Computational notebook: a 72-residue minibinder against ribosomal protein uL18

The target is large ribosomal subunit protein uL18 from Bacteria, possibly one domain of it; in the ribosome, this protein binds 5S ribosomal RNA.

Target sequence: MATARDRKRKKIRAKISGTSTRPRLSVFKSNTAIYAQLIDDEKASTLVSASGSDAGKVGQEIAKKAIAKKINKIVFDRGGYIYTGKILALAEGARKAGLKF

Starting design: GHYVKVDEISKGTYVLLYRDEEGQEHILKFYYNKDYIKFFRNTSKKIAREAIRAFKRFLRKKGKSAKKIKVQ

The site lies mostly on the target's strands. It includes Arg24, Phe28 and Lys29, then Tyr35, Ala36, Gln37 and Ile39, then the run from Ala44 to Ser51. Loop residues Ser30, Thr32, Ala33 and Asp41 complete it. The surface is mixed: greasy and aromatic around Phe28 and Tyr35, polar around Gln37, Thr46 and Ser49, and positively charged at Arg24 and Lys29. The starting design has no placement on this site that the model trusts. Structures and outcomes here are computed, not measured: each verdict is a prediction model's view of the interface. Each design is made from the best design so far and compared with it.

1. Owing to Asp7Asn and Glu25Ile, the predicted complex stays about as strong as before. Binder residue 7 is on the first strand and residue 25 on the third. The starting pose is too uncertain to give old contacts. In the new one, Asn7 hydrogen-bonds to target Tyr35, and the backbone of Ile25 hydrogen-bonds to target Ser49. These contacts don't explain why the ranking fails to move. The starting design remains the best design so far.

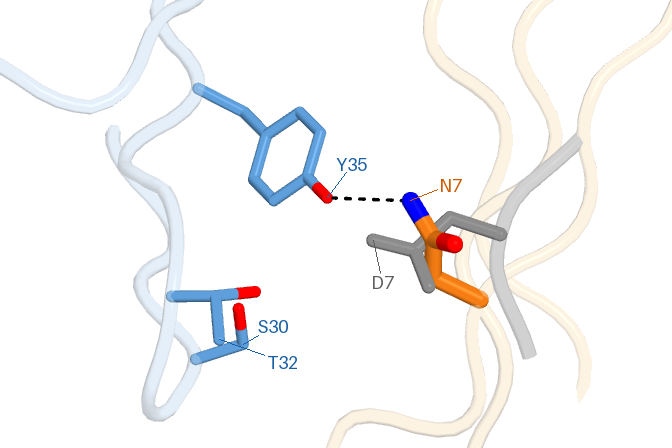
Close-up of Asp7Asn, with the old side chain gray, the new one orange and target residues Ser30, Thr32 and Tyr35 blue. Each close-up shows one of several predicted models, with close polar atoms joined by dashes; the text follows the consensus of the predictions, so the two can differ.

2. Model says Asn42Gln and Ser44Ile together weaken the predicted interface with the target. Both positions sit in a binder loop. Neither the old pose nor the new one is reliable enough to read contacts from, so the cause stays open, as does each mutation's share. The starting design is kept.

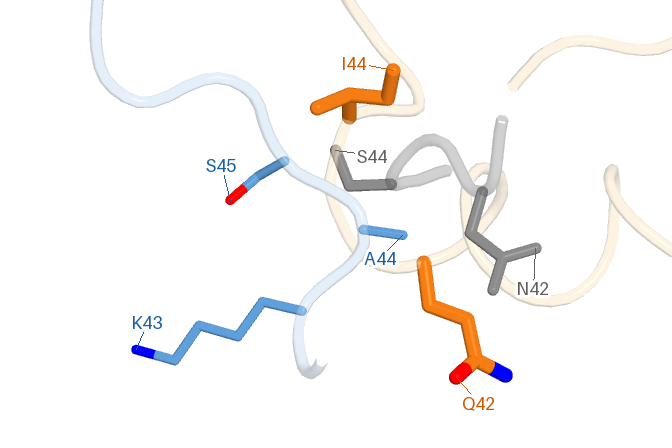
Close-up of Ser44Ile and Asn42Gln, with target residues Lys43, Ala44 and Ser45.

3. With Arg41Gln, the binder is predicted to hold the target about as firmly. This mutation, in the same loop, swaps a positive charge for a neutral polar group. Again there is no trustworthy pose before or after, so the contacts can't say whether the charge matters here. The starting design stays in place.

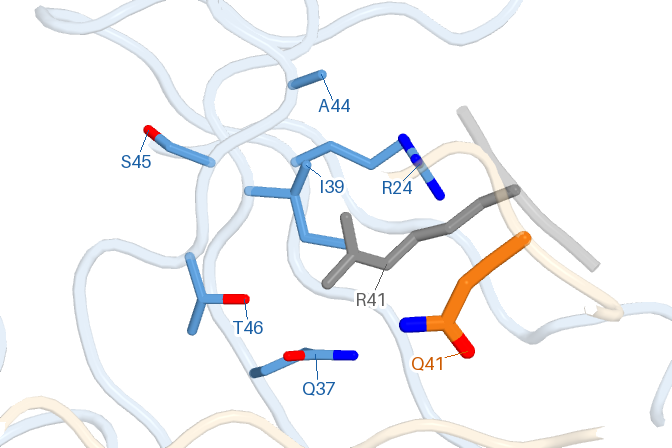
Close-up of Arg41Gln, with target residues Arg24, Gln37, Ile39, Ala44, Ser45 and Thr46.

4. Ser10Gly is worth a look, because it improves predicted binding to the target by a large margin. Residue 10 is on the first strand. Where the old design had no dependable pose, the new one does, yet Gly10 itself makes no steady contact with the target. Glycine has no side chain, so relief of crowding may be the reason, but the contacts don't show it. This becomes the best design so far.

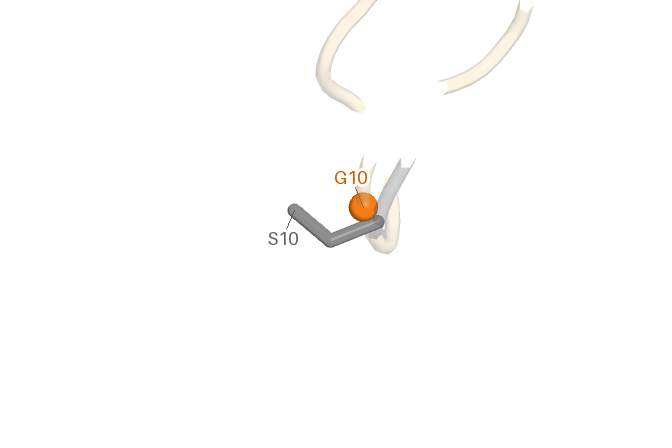
Close-up of Ser10Gly, with the old binder laid onto the new pose; no target residue is close enough to be drawn.

5. So here's the deal with the Ile9Trp and Ser44Met variant: it is predicted to bind the target far worse. In the best design so far, Ile9, on the first strand, rests against target Phe28, Lys29 and Ser30, while the backbone of loop residue Ser44 hydrogen-bonds with the backbone of target Ala44. With both mutations the model finds no dependable pose. Tryptophan is much bulkier than isoleucine and may not fit, but the pair can't be separated. The Gly10 design is kept.

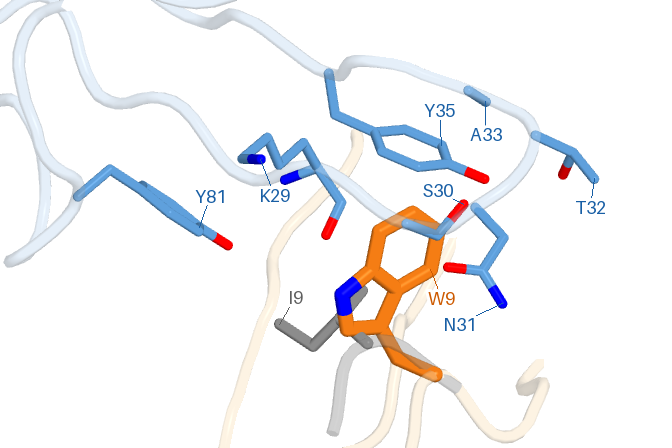
Close-up of Ile9Trp, with the variant laid onto the earlier design's pose and target residues Lys29, Ser30, Asn31, Thr32, Ala33, Tyr35 and Tyr81.

6. Owing to Gln24Ile and His26Lys, the predicted complex weakens greatly. Both residues are on the third strand. Gln24 lightly grazes target Thr46, Leu47, Val48, Ser49 and Lys69; His26 hydrogen-bonds to target Thr46 and lies against it. Neither contact can be read in the new design, whose pose is unreliable. Losing polar groups next to Thr46 may contribute, though the two mutations share the result. The best design so far is unchanged.

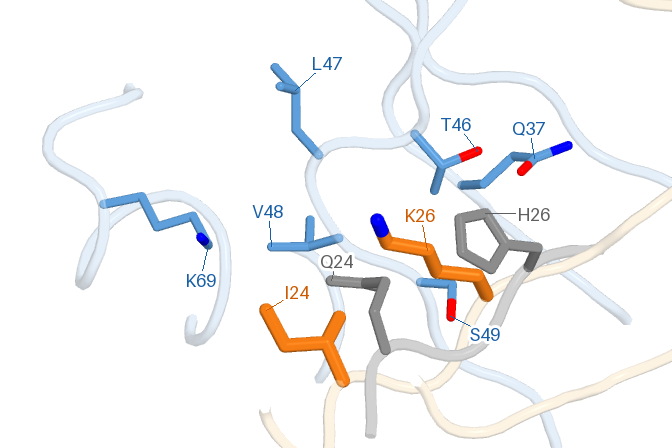
Close-up of Gln24Ile and His26Lys, with target residues Gln37, Thr46, Leu47, Val48, Ser49 and Lys69.

7. Model says Lys5Leu greatly weakens the predicted interface with the target. Lys5, near the start of the first strand, hydrogen-bonds to target Tyr35. Leucine's side chain can't form such a bond, which may be part of the cost. The binder also settles in a different pose, where the backbone of Leu5 hydrogen-bonds to target Arg5. Lys5 stays.

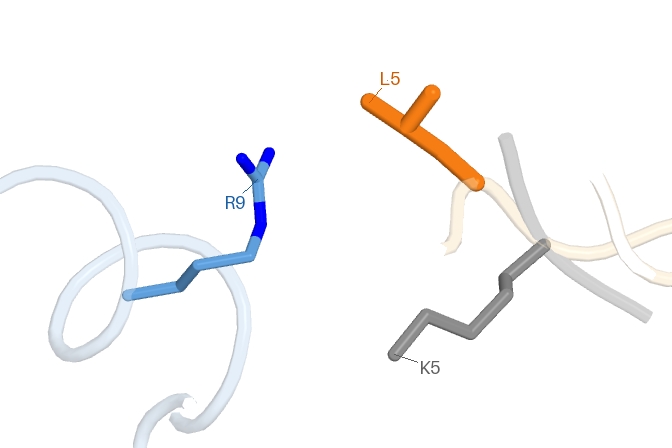
Close-up of Lys5Leu, with the old binder laid onto the new pose and target residue Arg9.

8. With Glu8Val and Asn42Asp, the binder is predicted to hold the target more firmly. On the first strand, residue 8 only brushes target Ser30, whether it is glutamate or valine. In the loop, Asn42 lies against target Ile39; Asp42 keeps that contact and adds a salt bridge with target Arg24. The new charge pairing is a likely reason, though this design alone can't separate the two. Both mutations are carried forward in the new best design so far.

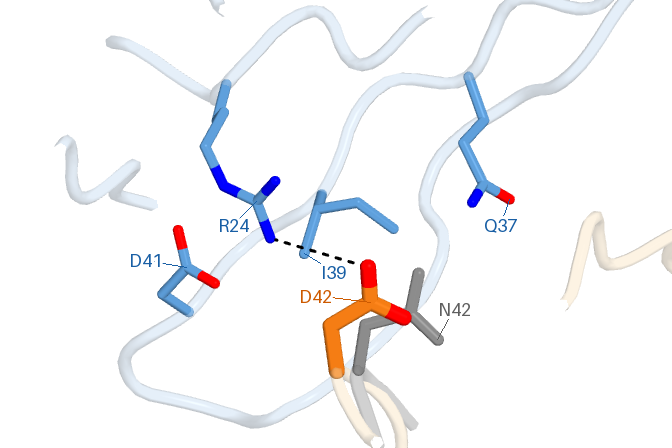
Close-up of Asn42Asp, with target residues Arg24, Gln37, Ile39 and Asp41.

9. Val8Glu is worth a look, because it leaves predicted binding to the target about where it was. It restores the original residue while keeping Asp42. Both side chains only skim target Ser30, which fits the flat result. It also suggests that the previous gain came mainly from Asn42Asp. The best design so far keeps Val8.

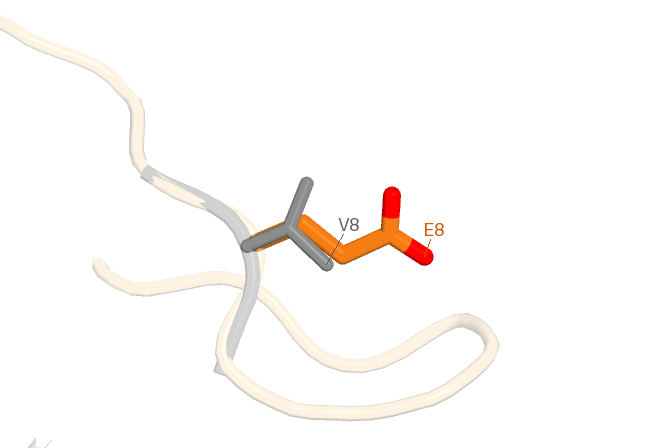
Close-up of Val8Glu; no target residue is close enough to be drawn.

10. So here's the deal with the Ile27Gln and Ser44Trp variant: it is predicted to bind the target far worse. Ile27, on the third strand, nestles against target Phe28, Tyr35, Ala36, Gln37 and Ser49, and its backbone hydrogen-bonds to Gln37. Ser44 still has its backbone bond with target Ala44. The new design has no pose the model trusts. Putting a polar glutamine among greasy neighbors is a plausible cause, but Ser44Trp may share the blame. Both old residues stay.

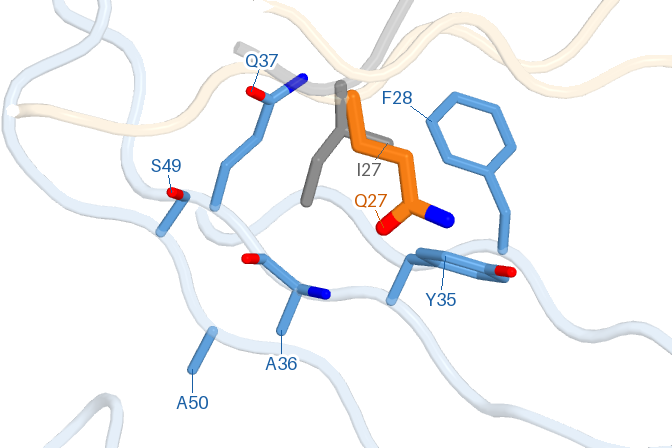
Close-up of Ile27Gln, with the variant laid onto the earlier design's pose and target residues Phe28, Tyr35, Ala36, Gln37, Ser49 and Ala50.

11. Owing to Glu25Ser, the predicted complex weakens greatly. Glu25 reaches target Ser49 with a hydrogen bond from its backbone, not its side chain. Ser25 makes only faint contact with target Thr46 and Ser49, and the distant bond from Lys5 to target Tyr35 disappears too. The loss of both bonds fits the drop, but the contacts don't show why serine causes it. Glu25 is retained.

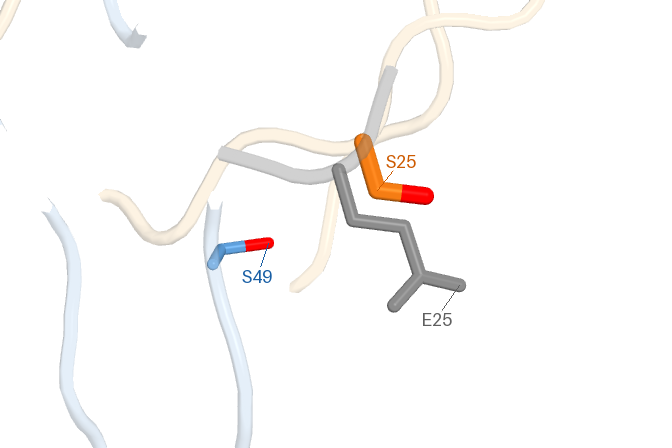
Close-up of Glu25Ser, with target residue Ser49.

12. Model says Ser44Val greatly weakens the predicted interface with the target. Val44 lies against target Ala44 and Ser45, but the backbone bond between Ser44 and target Ala44 is gone. Elsewhere, Asp7 gains a hydrogen bond to target Thr32, while Ile9 and Val15 both lose their contact with target Phe28. The bulkier, greasy side chain may shift the binder, costing more than it adds. Ser44 stays.

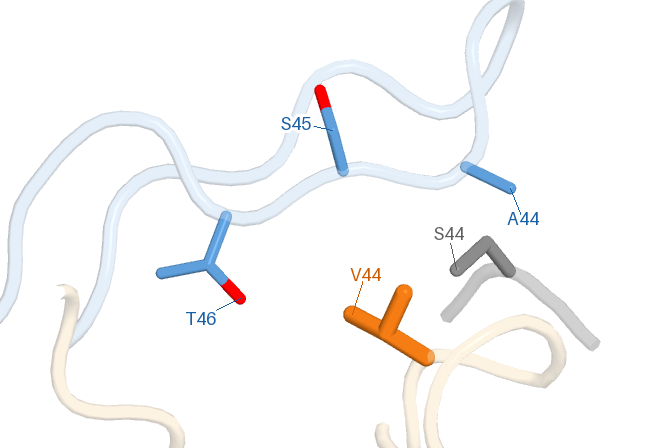
Close-up of Ser44Val, with the old binder laid onto the new pose and target residues Ala44, Ser45 and Thr46.

13. With Ile9Phe, the binder is predicted to hold the target far less firmly. Phe9 touches the same target residues as Ile9 did: Phe28, Lys29 and Ser30. Asp7 gains a hydrogen bond to target Thr32, but Lys5 loses its bond to target Tyr35. The larger aromatic ring may disturb its surroundings even while keeping its own contacts. Ile9 remains in the best design so far.

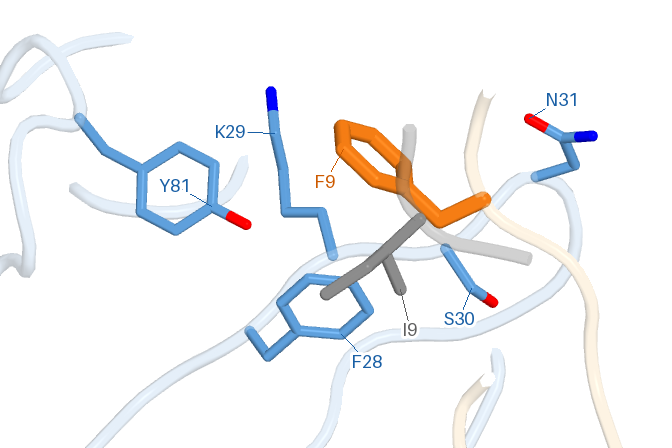
Close-up of Ile9Phe, with target residues Phe28, Lys29, Ser30, Asn31 and Tyr81.

14. Ile9Phe combined with Gln24Glu is worth a look, because the pair greatly impairs predicted binding to the target. The contacts of Ile9 with target Phe28, Lys29 and Ser30, and the light ones of Gln24 around target Thr46 to Ser49 and Lys69, give way to a pose too uncertain to read. Ile9Phe alone already does large harm, so the effect of Gln24Glu stays unknown. Neither mutation is kept.

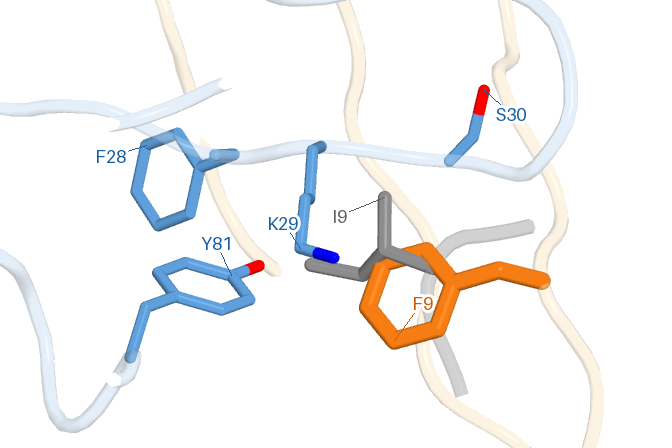
Close-up of Ile9Phe, with the variant laid onto the earlier design's pose and target residues Phe28, Lys29, Ser30 and Tyr81.

15. So here's the deal with the Ile9Leu and Ser44Thr variant: it is predicted to bind the target far worse. Leu9 keeps its contact with target Ser30 but loses Phe28 and Lys29. Thr44 merely grazes target Ala44 and Thr46, without the backbone bond. Asp7 gains a bond to target Thr32. Leucine is as greasy as isoleucine but differently shaped, which may matter; the shares can't be split. The best design so far stands.

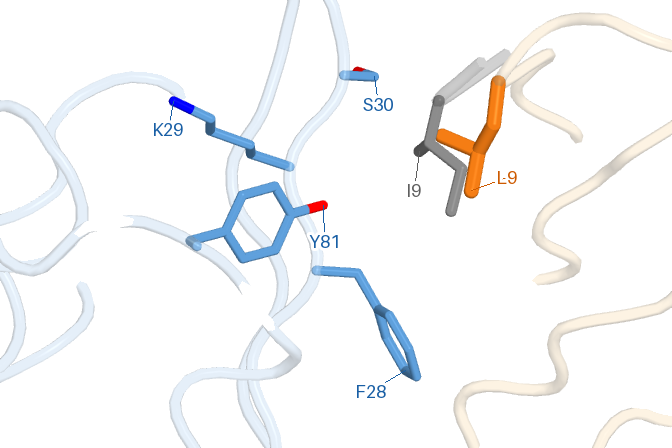
Close-up of Ile9Leu, with target residues Phe28, Lys29, Ser30 and Tyr81.

16. Owing to Lys29Arg and Asp42Glu, the predicted complex weakens greatly. On the third strand, Arg29 rests on target Phe28 just as Lys29 did. In the loop, Glu42 loses both the salt bridge with target Arg24 and the contact with Ile39, and only grazes target Ala44. Ile9 and His26 lose contacts as well, despite new ones from Asp7, Gln24 and Arg41. Glutamate has aspartate's charge but a longer side chain, which may misplace it. Lys29 and Asp42 stay.

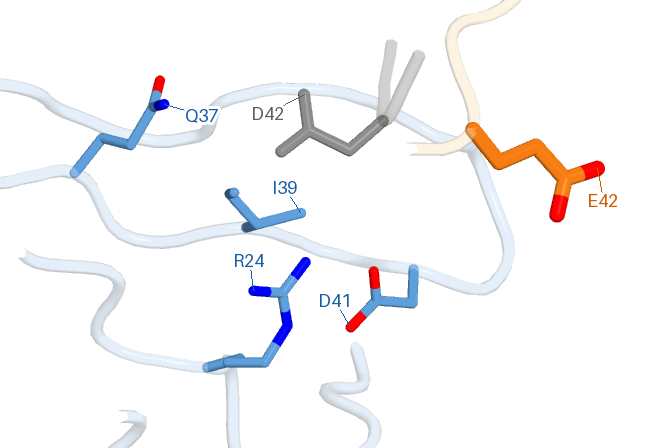
Close-up of Asp42Glu, with target residues Arg24, Gln37, Ile39 and Asp41.

17. Model says Val8Glu and His26Lys together greatly weaken the predicted interface with the target. Glu8 still only skims target Ser30, and that mutation alone changed little, so His26Lys is the likelier cause. Lys26 loses the hydrogen bond to target Thr46 and lightly touches Gln37, Thr46 and Ser49. Lys29 gains a salt bridge with target Asp6 but also sits near the like charge of target Arg9. Val8 and His26 are kept.

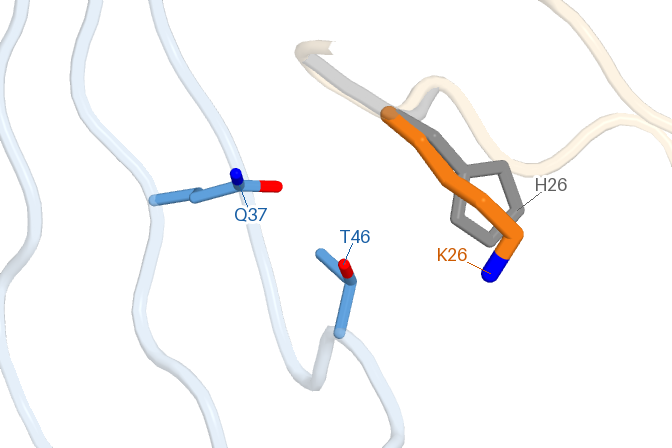
Close-up of His26Lys, with target residues Gln37 and Thr46.

18. With His26Ile and Asp42Tyr, the binder is predicted to hold the target more firmly. Ile26 gives up the bond to target Thr46 and only brushes Gln37 and Thr46. Tyr42 gives up the salt bridge with target Arg24, but hydrogen-bonds to Gln37 and Thr46 and lies against Gln37 and Ile39. Gln24 now rests on target Thr46 and hydrogen-bonds to Ser49. Tyrosine's mix of ring and hydroxyl suits this patch, though the gain belongs to the pair. Both are carried into the new best design so far.

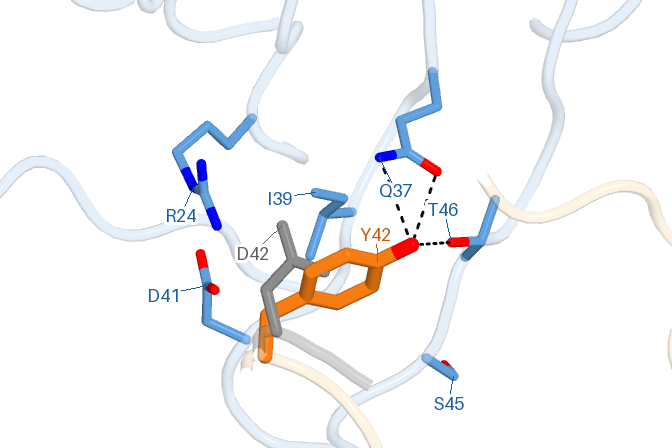
Close-up of Asp42Tyr, with target residues Arg24, Gln37, Ile39, Asp41, Ser45 and Thr46.

19. Thr43Val is worth a look, because it greatly impairs predicted binding to the target. Residue 43 sits in the loop beside Tyr42. Threonine and valine are similar in size, but valine lacks the hydroxyl. Both make only slight contact with target Ala44, so the contacts don't explain such a large drop. Thr43 stays.

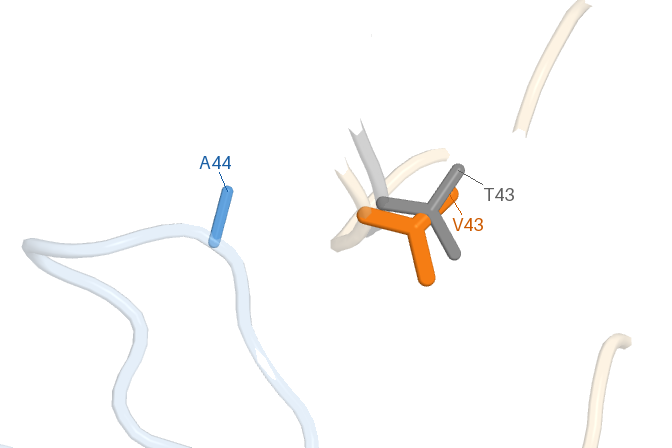
Close-up of Thr43Val, with target residue Ala44.

The overall best is therefore the design from trial 18, predicted to be far better than the start. It carries Glu8Val, Ser10Gly, His26Ile and, by way of aspartate, Asn42Tyr.

Final design: GHYVKVDVIGKGTYVLLYRDEEGQEIILKFYYNKDYIKFFRYTSKKIAREAIRAFKRFLRKKGKSAKKIKVQ

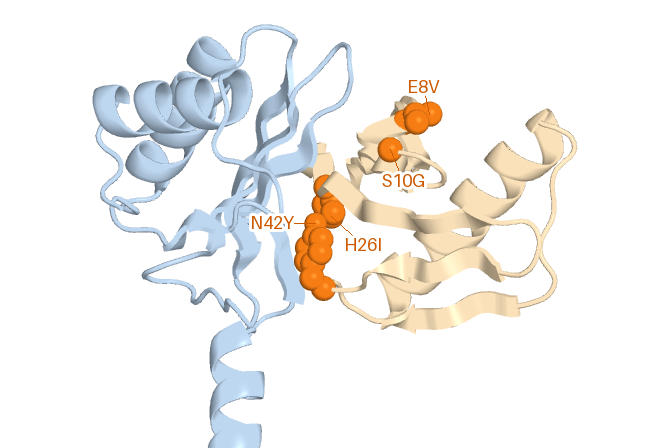
The whole final complex, with the target pale blue, the binder pale orange and the side chains that differ from the start shown as orange spheres.

What this target wants, as far as the predictions favor anything, is a greasy center with polar contacts around it. Isoleucine at binder position 9 meets target Phe28, Lys29 and Ser30; phenylalanine alone does large harm, and tryptophan and leucine fail in pairs. Ile27 and Val15 also lie against Phe28 and Tyr35, and a polar residue at 27 looks risky, though it was tried only alongside a change at 44.

Around that center, Asp7 bonds to target Ser30 and Tyr35, and Gln24 to Ser49. Lysine is favored at 5 over leucine. At 25 the useful bond comes from the backbone, yet serine is costly there. Position 10 favors glycine, for reasons the contacts don't show.

In the loop, position 42 rewards a side chain that can engage target Arg24, or Gln37, Ile39 and Thr46: aspartate helps, and tyrosine does better still when paired with Ile26. Glutamate, tried with Lys29Arg, does not. Small Ser44 is best left alone, since valine alone is costly and every other replacement came in a pair that lost. Thr43 should stay too. Lysine at 26 is best avoided, while position 8 tolerates either valine or glutamate.